# Side-chain mutations in a nanobody designed against CutA1

The target was the CutA1 divalent ion tolerance protein from Prochlorococcus.

Target sequence: MSLSSFNQEIYLVITTEFDKKNASKLANLLLREKLIPCVTFKNIESHFWWEGNINQSQEVQLMIKCKKENLDNVCNKISELHSYEIPEIIYFRVSANKNYHHWMNSI

Starting nanobody, numbered sequentially rather than by an antibody scheme: QLQLVESGGGLVQAGGSLRLSCTASGSTSSMGWFRQGPGKEREFVAYIKRSGLTAYYADSVKGRFTISRDNAKNTLYLQMNSLKSEDTAVYYCAADRNPFRLRFDVWGKGTRVTVSS

A model of the two together, with the target as the first chain:
């Protein structure tokens, strides 16, 4: 299989919300403004340091696909609308197949 | 230990207005208001991030209540307009010390609001 058919750049943006209701509110805004074509949710258990102890919480992770030109706007919207004061917003560049990338651009 | 003290409750006629205050003894992340009516469970009213720019409201109070904060005074406010008898409750100030999550783990003792017809 040739990787040349996977030469289209997209971004994956990951953020974690308090619950499904807050994740849905954030996702719906990004979708309705056509900033992103899709988002998937995962129920997760997070483990983290706080005040010298390891804590854990049940949370909802959002995995967001977006185009390079929308990345800054998407991250800014997440930061503004997220239920947390200092939310996790992590992104990385990935390669996508031509047909998926074409669909993203048609949105 | 972080302490929260509410004030501003009282008796008010339906359609009237009241402003609640909550003074924190130290720095907080998000702060919010909750309430418990007679024979009811405690319910969310509103919260506001530390910046003061982003606020969230329960549907039952949206458009009538305004949450705000003054970080220099460590004080949270709830402006309550167009009050209804259903707004009768003990109102609790709550604060979140962890800016990376949403957990209201510090609570005040509450201030009573009674709305008469």
């Amino acid at each position: 299989m040739s990787l040349s058919s996977f030469n289209q750049e997209i971004y994956l943006v990951i953020t974690t919300e308090f619950d499904k209701k807050n994740a849905s509110k954030l996702a719906n805004l990004l979708l309705r403004e056509k900033l992103i074509p899709c988002v998937t949710f995962k129920n997760i258990e997070s483990h983290f340091w706080w005040e010298g102890n390891i804590n854990q919480s049940q949370e909802v992770q959002l995995m967001i696909k977006c185009k390079k030109e929308n990345l800054d706007n998407v991250c800014n919207k997440i930061s503004e609308l997220h239920s947390y004061e200092i939310p996790e917003i992590i992104y990385f560049r990935v390669s996508a197949n031509k047909n998926y990338h074409h669909w993203m651009n048609s949105i | 230990q972080l302490q929260l003290v509410e004030s501003g409750g009282g008796l008010v006629q339906a359609g009237g207005s009241l402003r609640l205050s909550c003074t924190a003894s130290g720095s907080t992340s998000s702060m919010g208001w909750f309430r418990q009516g007679p024979g009811k469970e405690r319910e969310f009213v509103a919260y506001i991030k530390r910046s003061g720019l982003t606020a969230y409201y329960a549907d039952s109070v949206k458009g009538r209540f305004t949450i705000s904060r003054d970080n220099a005074k460590n004080t949270l406010y709830l402006q309550m307009n167009s009050l209804k008898s259903e707004d009768t409750a003990v109102y609790y100030c709550a604060a979140d010390r962890n800016p990376f999550r949403l957990r209201f783990d510090v609570w005040g003792k509450g201030t009573r609001v009674t709305v008469s017809s």

Binding was never measured; every structure and effect described here came from a computational prediction.

1. The first mutant changed nanobody tyrosine 47 to glutamate and proline 99 to glycine. Tyr47 had hydrogen-bonded to the backbone of target Ser83, while Pro99 had rested against Trp50, Glu85 and Ile86 and paired its backbone with those of Glu85 and Ile86. The predicted effect was negative, and the starting design remained the parent. The mutant could not be placed reliably on the target. Glycine may have loosened the binding loop, or glutamate may have been repelled by an acidic surface, but neither mutation was tested alone.

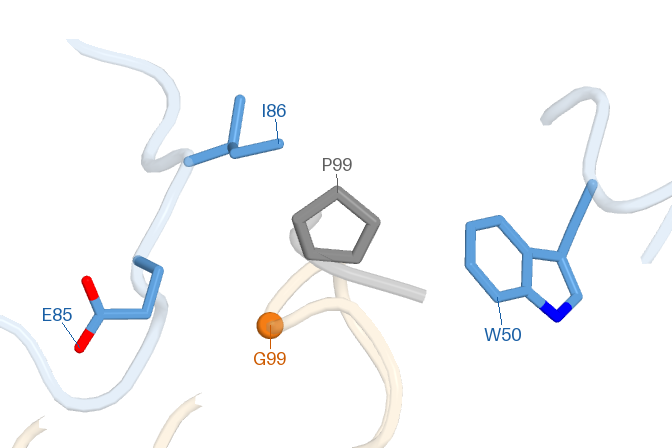
Proline 99 to glycine, with the old side chain in gray, the new residue in orange, and target Trp50, Glu85 and Ile86 in blue. Here and below, any dashes link polar atoms that lie close in one sampled model; the text counts only contacts that most of the models share.

2. Nanobody asparagine 98, which lay against target Trp50, was changed to arginine. This had a negative predicted effect and was not kept. No dependable binding position emerged, so it can only be inferred that a long, charged side chain suited this site less well than a compact amide.

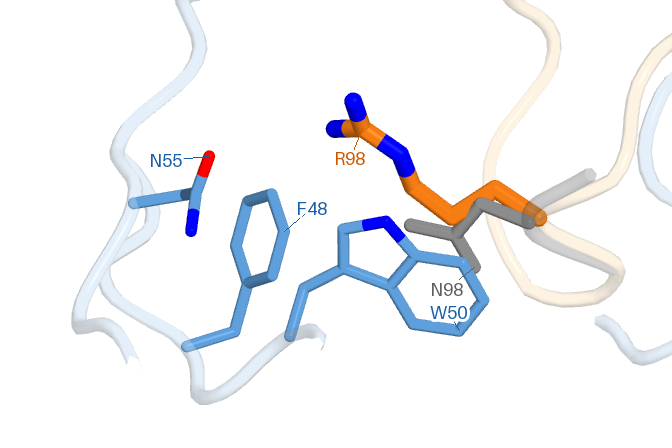
Asparagine 98 to arginine, with target Phe48, Trp50 and Asn55.

3. Tyrosine 47 to leucine was combined with proline 99 to histidine, replacing the nanobody residues that bonded to the target's Ser83 backbone and sat against its Trp50, Glu85 and Ile86. Relative to the parent, the predicted effect was negative. The complex was too uncertain for new contacts to be read. Leucine lacks tyrosine's hydroxyl and histidine lacks proline's backbone constraint, and either loss could have mattered.

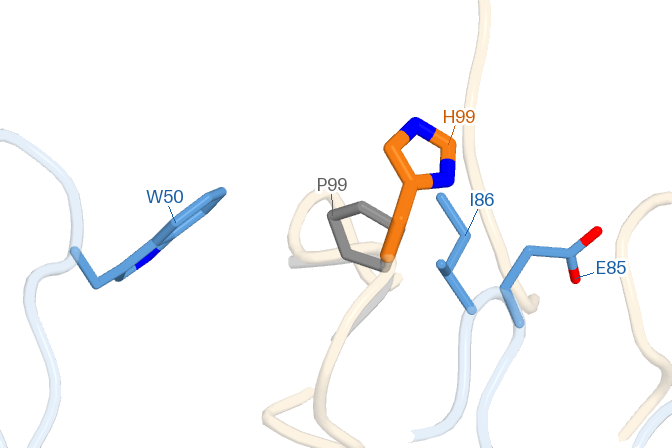
Proline 99 to histidine, with target Trp50, Glu85 and Ile86.

4. This mutant changed nanobody lysine 49 to glutamine and asparagine 98 to phenylalanine. Lys49 had donated hydrogen bonds to the backbone of target His82 and Tyr84 and leaned on Glu85; Asn98 had touched Trp50. The predicted effect was strongly negative, and the mutant had no well-defined place on the target. A lysine ammonium group can gather backbone carbonyls around itself, which the shorter, neutral glutamine does less well, although the bulky phenylalanine may have shared the blame.

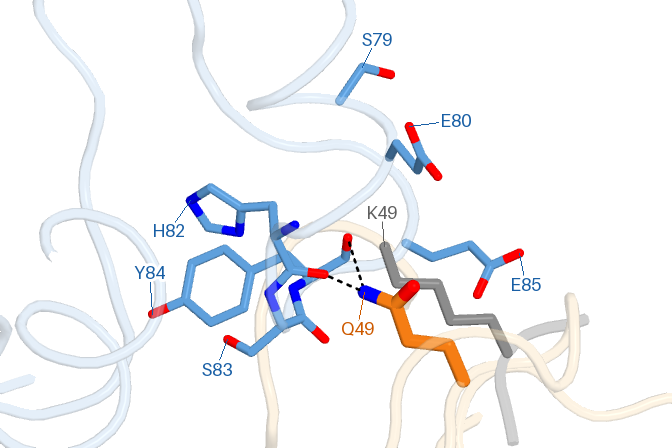
Lysine 49 to glutamine, with target residues including His82, Tyr84 and Glu85.

5. Nanobody proline 99 was changed to tryptophan, and leucine 102 to histidine. The proline had contacted target Trp50, Glu85 and Ile86, and the leucine Phe18 and Tyr84. Together they had a neutral predicted effect, leaving the parent in place. Trp99 kept the backbone pairing and packing with Glu85 and Ile86, but neither it nor nanobody Phe100 still touched Trp50. His102 retained leucine's partners and added packing and hydrogen bonds with target Ser83. Gains may have offset losses, and proline was evidently not essential to the backbone pairing.

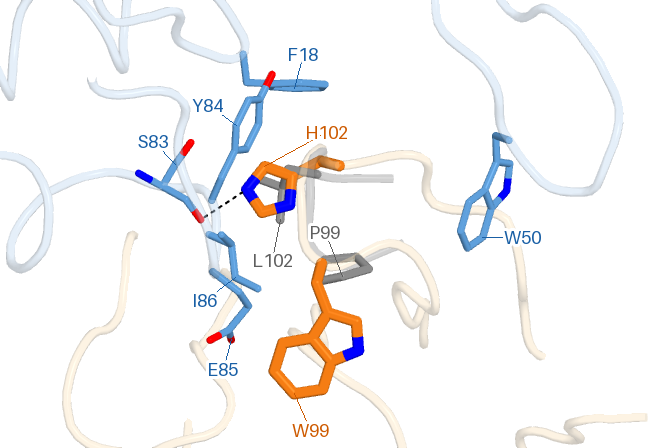
Proline 99 to tryptophan and leucine 102 to histidine, with target Phe18, Trp50 and Ser83 through Ile86.

6. Nanobody arginine 101, which formed a salt bridge with target Glu59 and lay across Phe48, Glu59 and Tyr84, was changed to tyrosine. The prediction was essentially unchanged, and arginine stayed. Tyr101 still touched Phe48 and Glu59 but gave up the salt bridge and Tyr84. Meanwhile, nanobody Arg103 reached target Phe48 and Asn55, and Lys49 met target Ser83, which may have compensated.

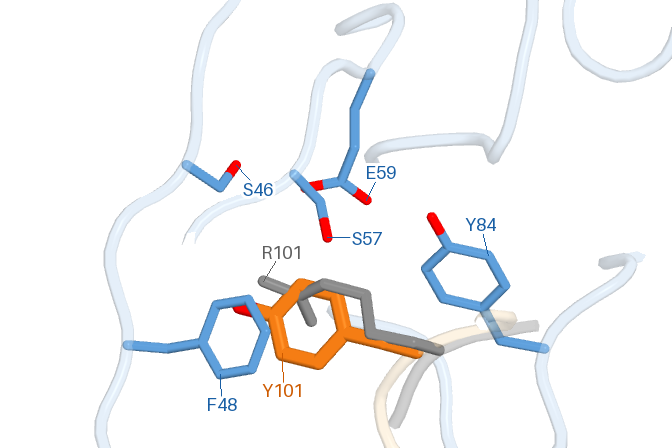
Arginine 101 to tyrosine, with target residues including Phe48, Glu59 and Tyr84.

7. Serine 29 to tyrosine was paired with serine 51 to alanine. Both nanobody serines had only grazed target Glu85. The predicted effect was positive, and this mutant became the parent. Tyr29 settled against Glu85, and the Ala51 backbone hydrogen-bonded to the same residue. Elsewhere, nanobody Lys49 gained a bond to the target's Glu80 backbone, although Phe100 left target Trp50 and nanobody Asp105 approached the like-charged target Glu51. Enclosing Glu85 more closely probably helped, but the credit cannot be divided between the mutations.

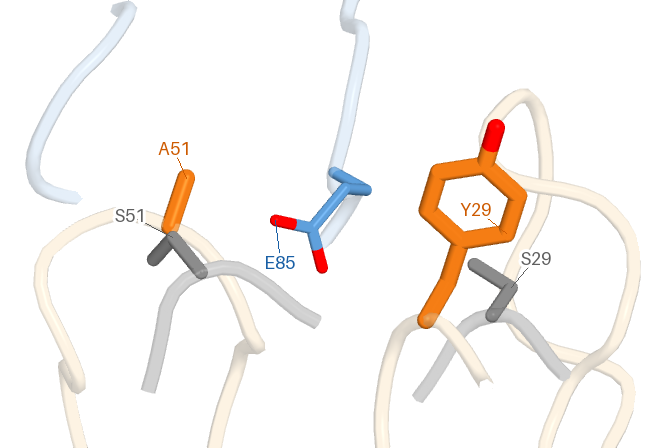
Serine 29 to tyrosine and serine 51 to alanine, with target Glu85.

8. Nanobody leucine 102, seated against target Phe18 and Tyr84, was changed to methionine. With a neutral predicted effect, the mutation was not carried forward. Met102 kept those aromatic partners and reached Ser83, while nanobody Phe100 regained target Trp50. This patch seemed to accept a flexible hydrophobic side chain as readily as a branched one.

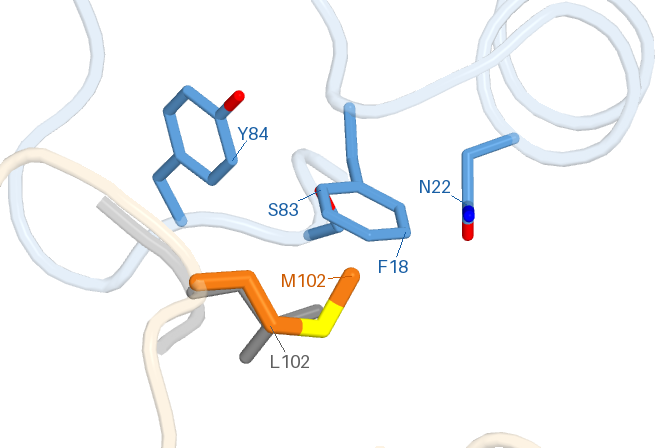
Leucine 102 to methionine, with target Phe18, Asn22, Ser83 and Tyr84.

9. Nanobody tyrosine 47 was changed to histidine. In the parent, it touched target Ser83 and hydrogen-bonded to that residue's backbone. The predicted effect was negligible, and tyrosine was retained. The shorter His47 scarcely reached Ser83, suggesting that this hydrogen bond contributed little and that its loss alone would not explain mutants 1 and 3.

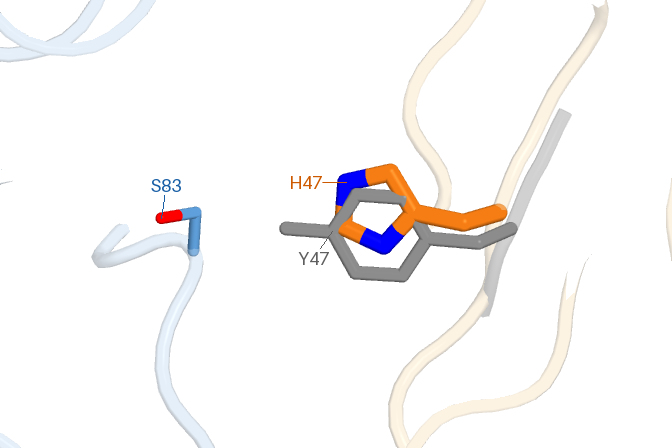
Tyrosine 47 to histidine, with target Ser83.

10. Proline 99 to histidine was now tested alone. In this parent, the nanobody proline lay against target Glu85 and Ile86 and paired with their backbone. A strongly negative predicted effect ruled the mutation out. His99 preserved the pairing but no longer packed against Glu85. Nanobody Ser30 also lost its hydrogen bond to Glu85 and Phe100 lost Ile86, although Arg97 and Phe100 gained contact with target Trp50. Because the larger tryptophan had been tolerated in mutant 5, albeit with a second mutation, a disturbed fit around Glu85 and Ile86 was a likelier cause than size alone.

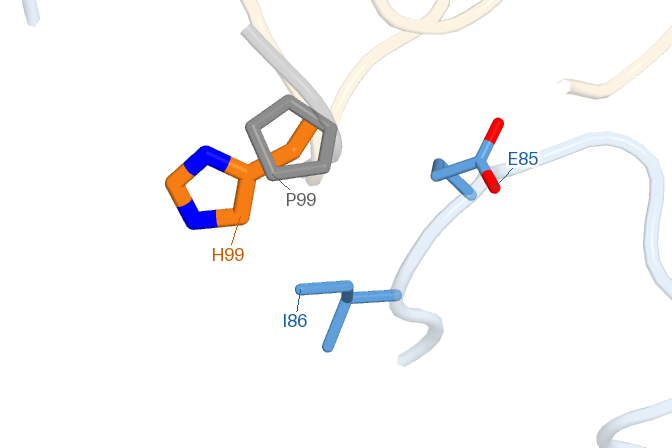
Proline 99 to histidine, with target Glu85 and Ile86.

11. Nanobody glycine 52, which had no consistent contact with the target, was changed to asparagine. The predicted effect was positive, making this mutant the new parent. Asn52 hydrogen-bonded to the backbone of target Glu80, near the end of a helix. Carbonyls at helix ends often lack partners within their own chain, so an amide donor probably suited the site.

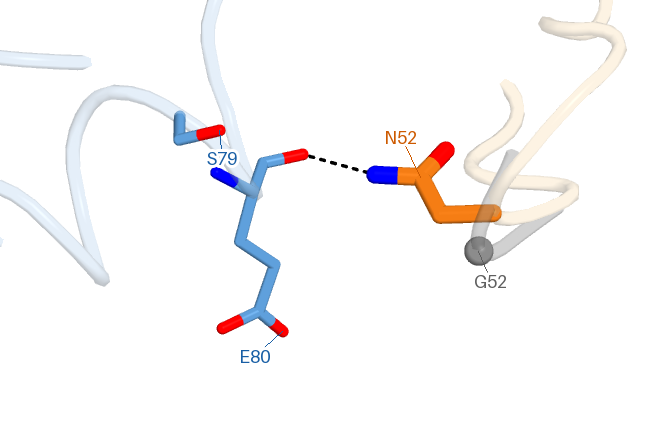
Glycine 52 to asparagine, with target Ser79 and Glu80.

12. Nanobody asparagine 52, with its bond to the target's Glu80 backbone, was then changed to aspartate. Here the predicted effect was negative, so asparagine stayed. Asp52 made only marginal contact with Glu80, and nanobody Lys49 also lost its bond there. Aspartate resembles asparagine in shape but cannot donate a side-chain hydrogen bond to a carbonyl, and its charge was probably unwelcome beside a glutamate.

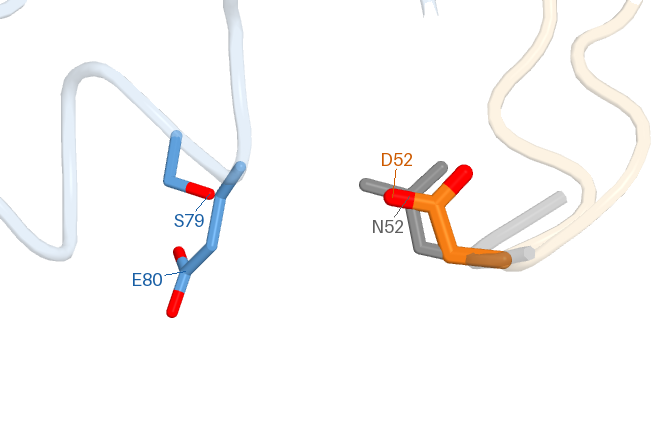
Asparagine 52 to aspartate, with target Ser79 and Glu80.

13. Nanobody tyrosine 29, which rested on target Glu85, was changed to phenylalanine. The predicted effect was neutral, and the parent was kept. Phe29 made the same contact, implying that the ring mattered more at this position than the hydroxyl.

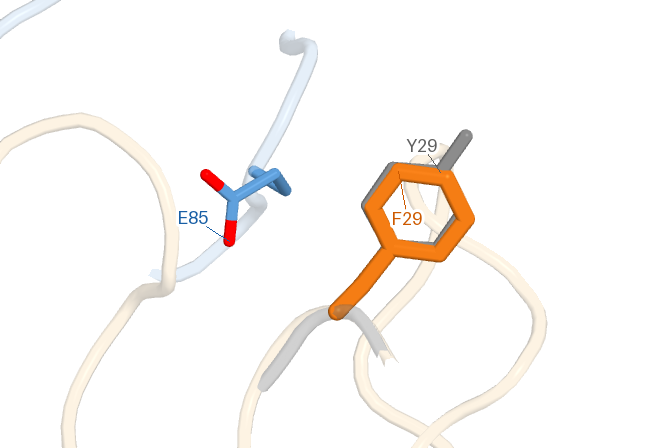
Tyrosine 29 to phenylalanine, with target Glu85.

14. Serine 30 to arginine replaced a small nanobody side chain that hydrogen-bonded to target Glu85. Its predicted effect was negative, and it was set aside. Arg30 bonded to the target's Ser83 backbone and held Glu85 through its own backbone. Nanobody Tyr47 lost its bond to Ser83, while Tyr56 met target Lys25 and nanobody Lys62 moved away from that like charge. These exchanges did not clearly explain the result, though serine's short hydroxyl may have fitted better beside Glu85.

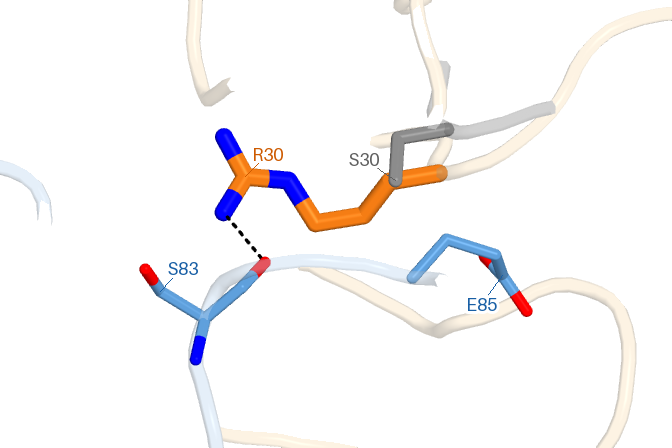
Serine 30 to arginine, with target Ser83 and Glu85.

15. Nanobody aspartate 96 was changed to valine. It sat just before the binding stretch of residues 97 to 102 and had no lasting target contact. The mutation had a positive predicted effect and passed into the parent. Val96 did not engage the target either, but the backbone of nanobody Ser30 gained a hydrogen bond to target Glu85. The benefit was presumably indirect, from a better-supported loop or less negative charge near an acidic surface.

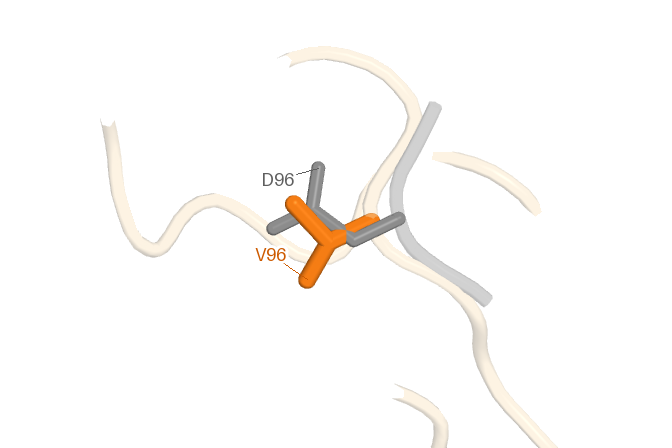
Aspartate 96 to valine, with no target residue near enough to be drawn.

16. Nanobody lysine 49 was changed to asparagine. In this parent, the lysine bonded to the backbone of target Ser79, Glu80, His82 and Tyr84 and lay along Glu85. The predicted effect was strongly negative, and lysine was retained. Asn49 made none of those bonds and only brushed Glu85, while nanobody Ser30 lost its backbone bond to that residue. Asparagine apparently lacked the reach and charge to engage the clustered carbonyls, consistent with the glutamine in mutant 4.

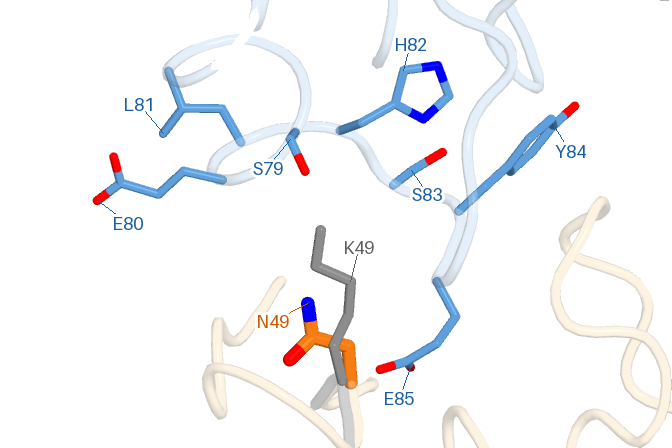
Lysine 49 to asparagine, with target Ser79 through Glu85.

The best design overall carried serine 29 to tyrosine, serine 51 to alanine, glycine 52 to asparagine and aspartate 96 to valine. It was predicted to be far better than the start, and its interface was modelled with confidence.

Final nanobody sequence: QLQLVESGGGLVQAGGSLRLSCTASGSTYSMGWFRQGPGKEREFVAYIKRANLTAYYADSVKGRFTISRDNAKNTLYLQMNSLKSEDTAVYYCAAVRNPFRLRFDVWGKGTRVTVSS

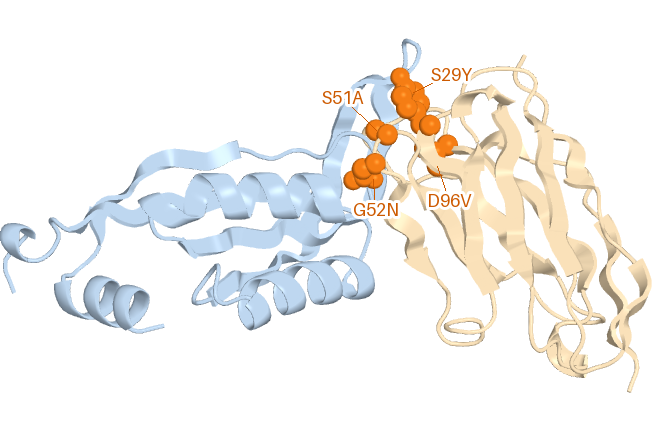
The whole final complex, with the target in pale blue, the nanobody in pale orange, and side chains that differ from the start as orange spheres.

The predictions favored a binder that grips the target's helix end and loop from Ser79 to Ile86, largely through the target's backbone. That called for a long, positive donor at nanobody position 49 and a neutral amide donor at 52. They also favored surrounding target Glu85 with an aromatic ring at 29, a small hydroxyl at 30 and the backbone of residues 50 and 51. Pro99 supplied both packing and backbone pairing at Glu85 and Ile86, and valine was preferred to aspartate at the non-contacting position 96.

The rest of the interface appeared more tolerant. Nanobody position 101 could cover target Phe48 and Glu59 with arginine or tyrosine, position 102 could meet Phe18 and Tyr84 with leucine or methionine, and position 47 accepted histidine. The predictions argued against a shorter, neutral side chain at 49, aspartate at 52, histidine at 99, and arginine at 30 or 98.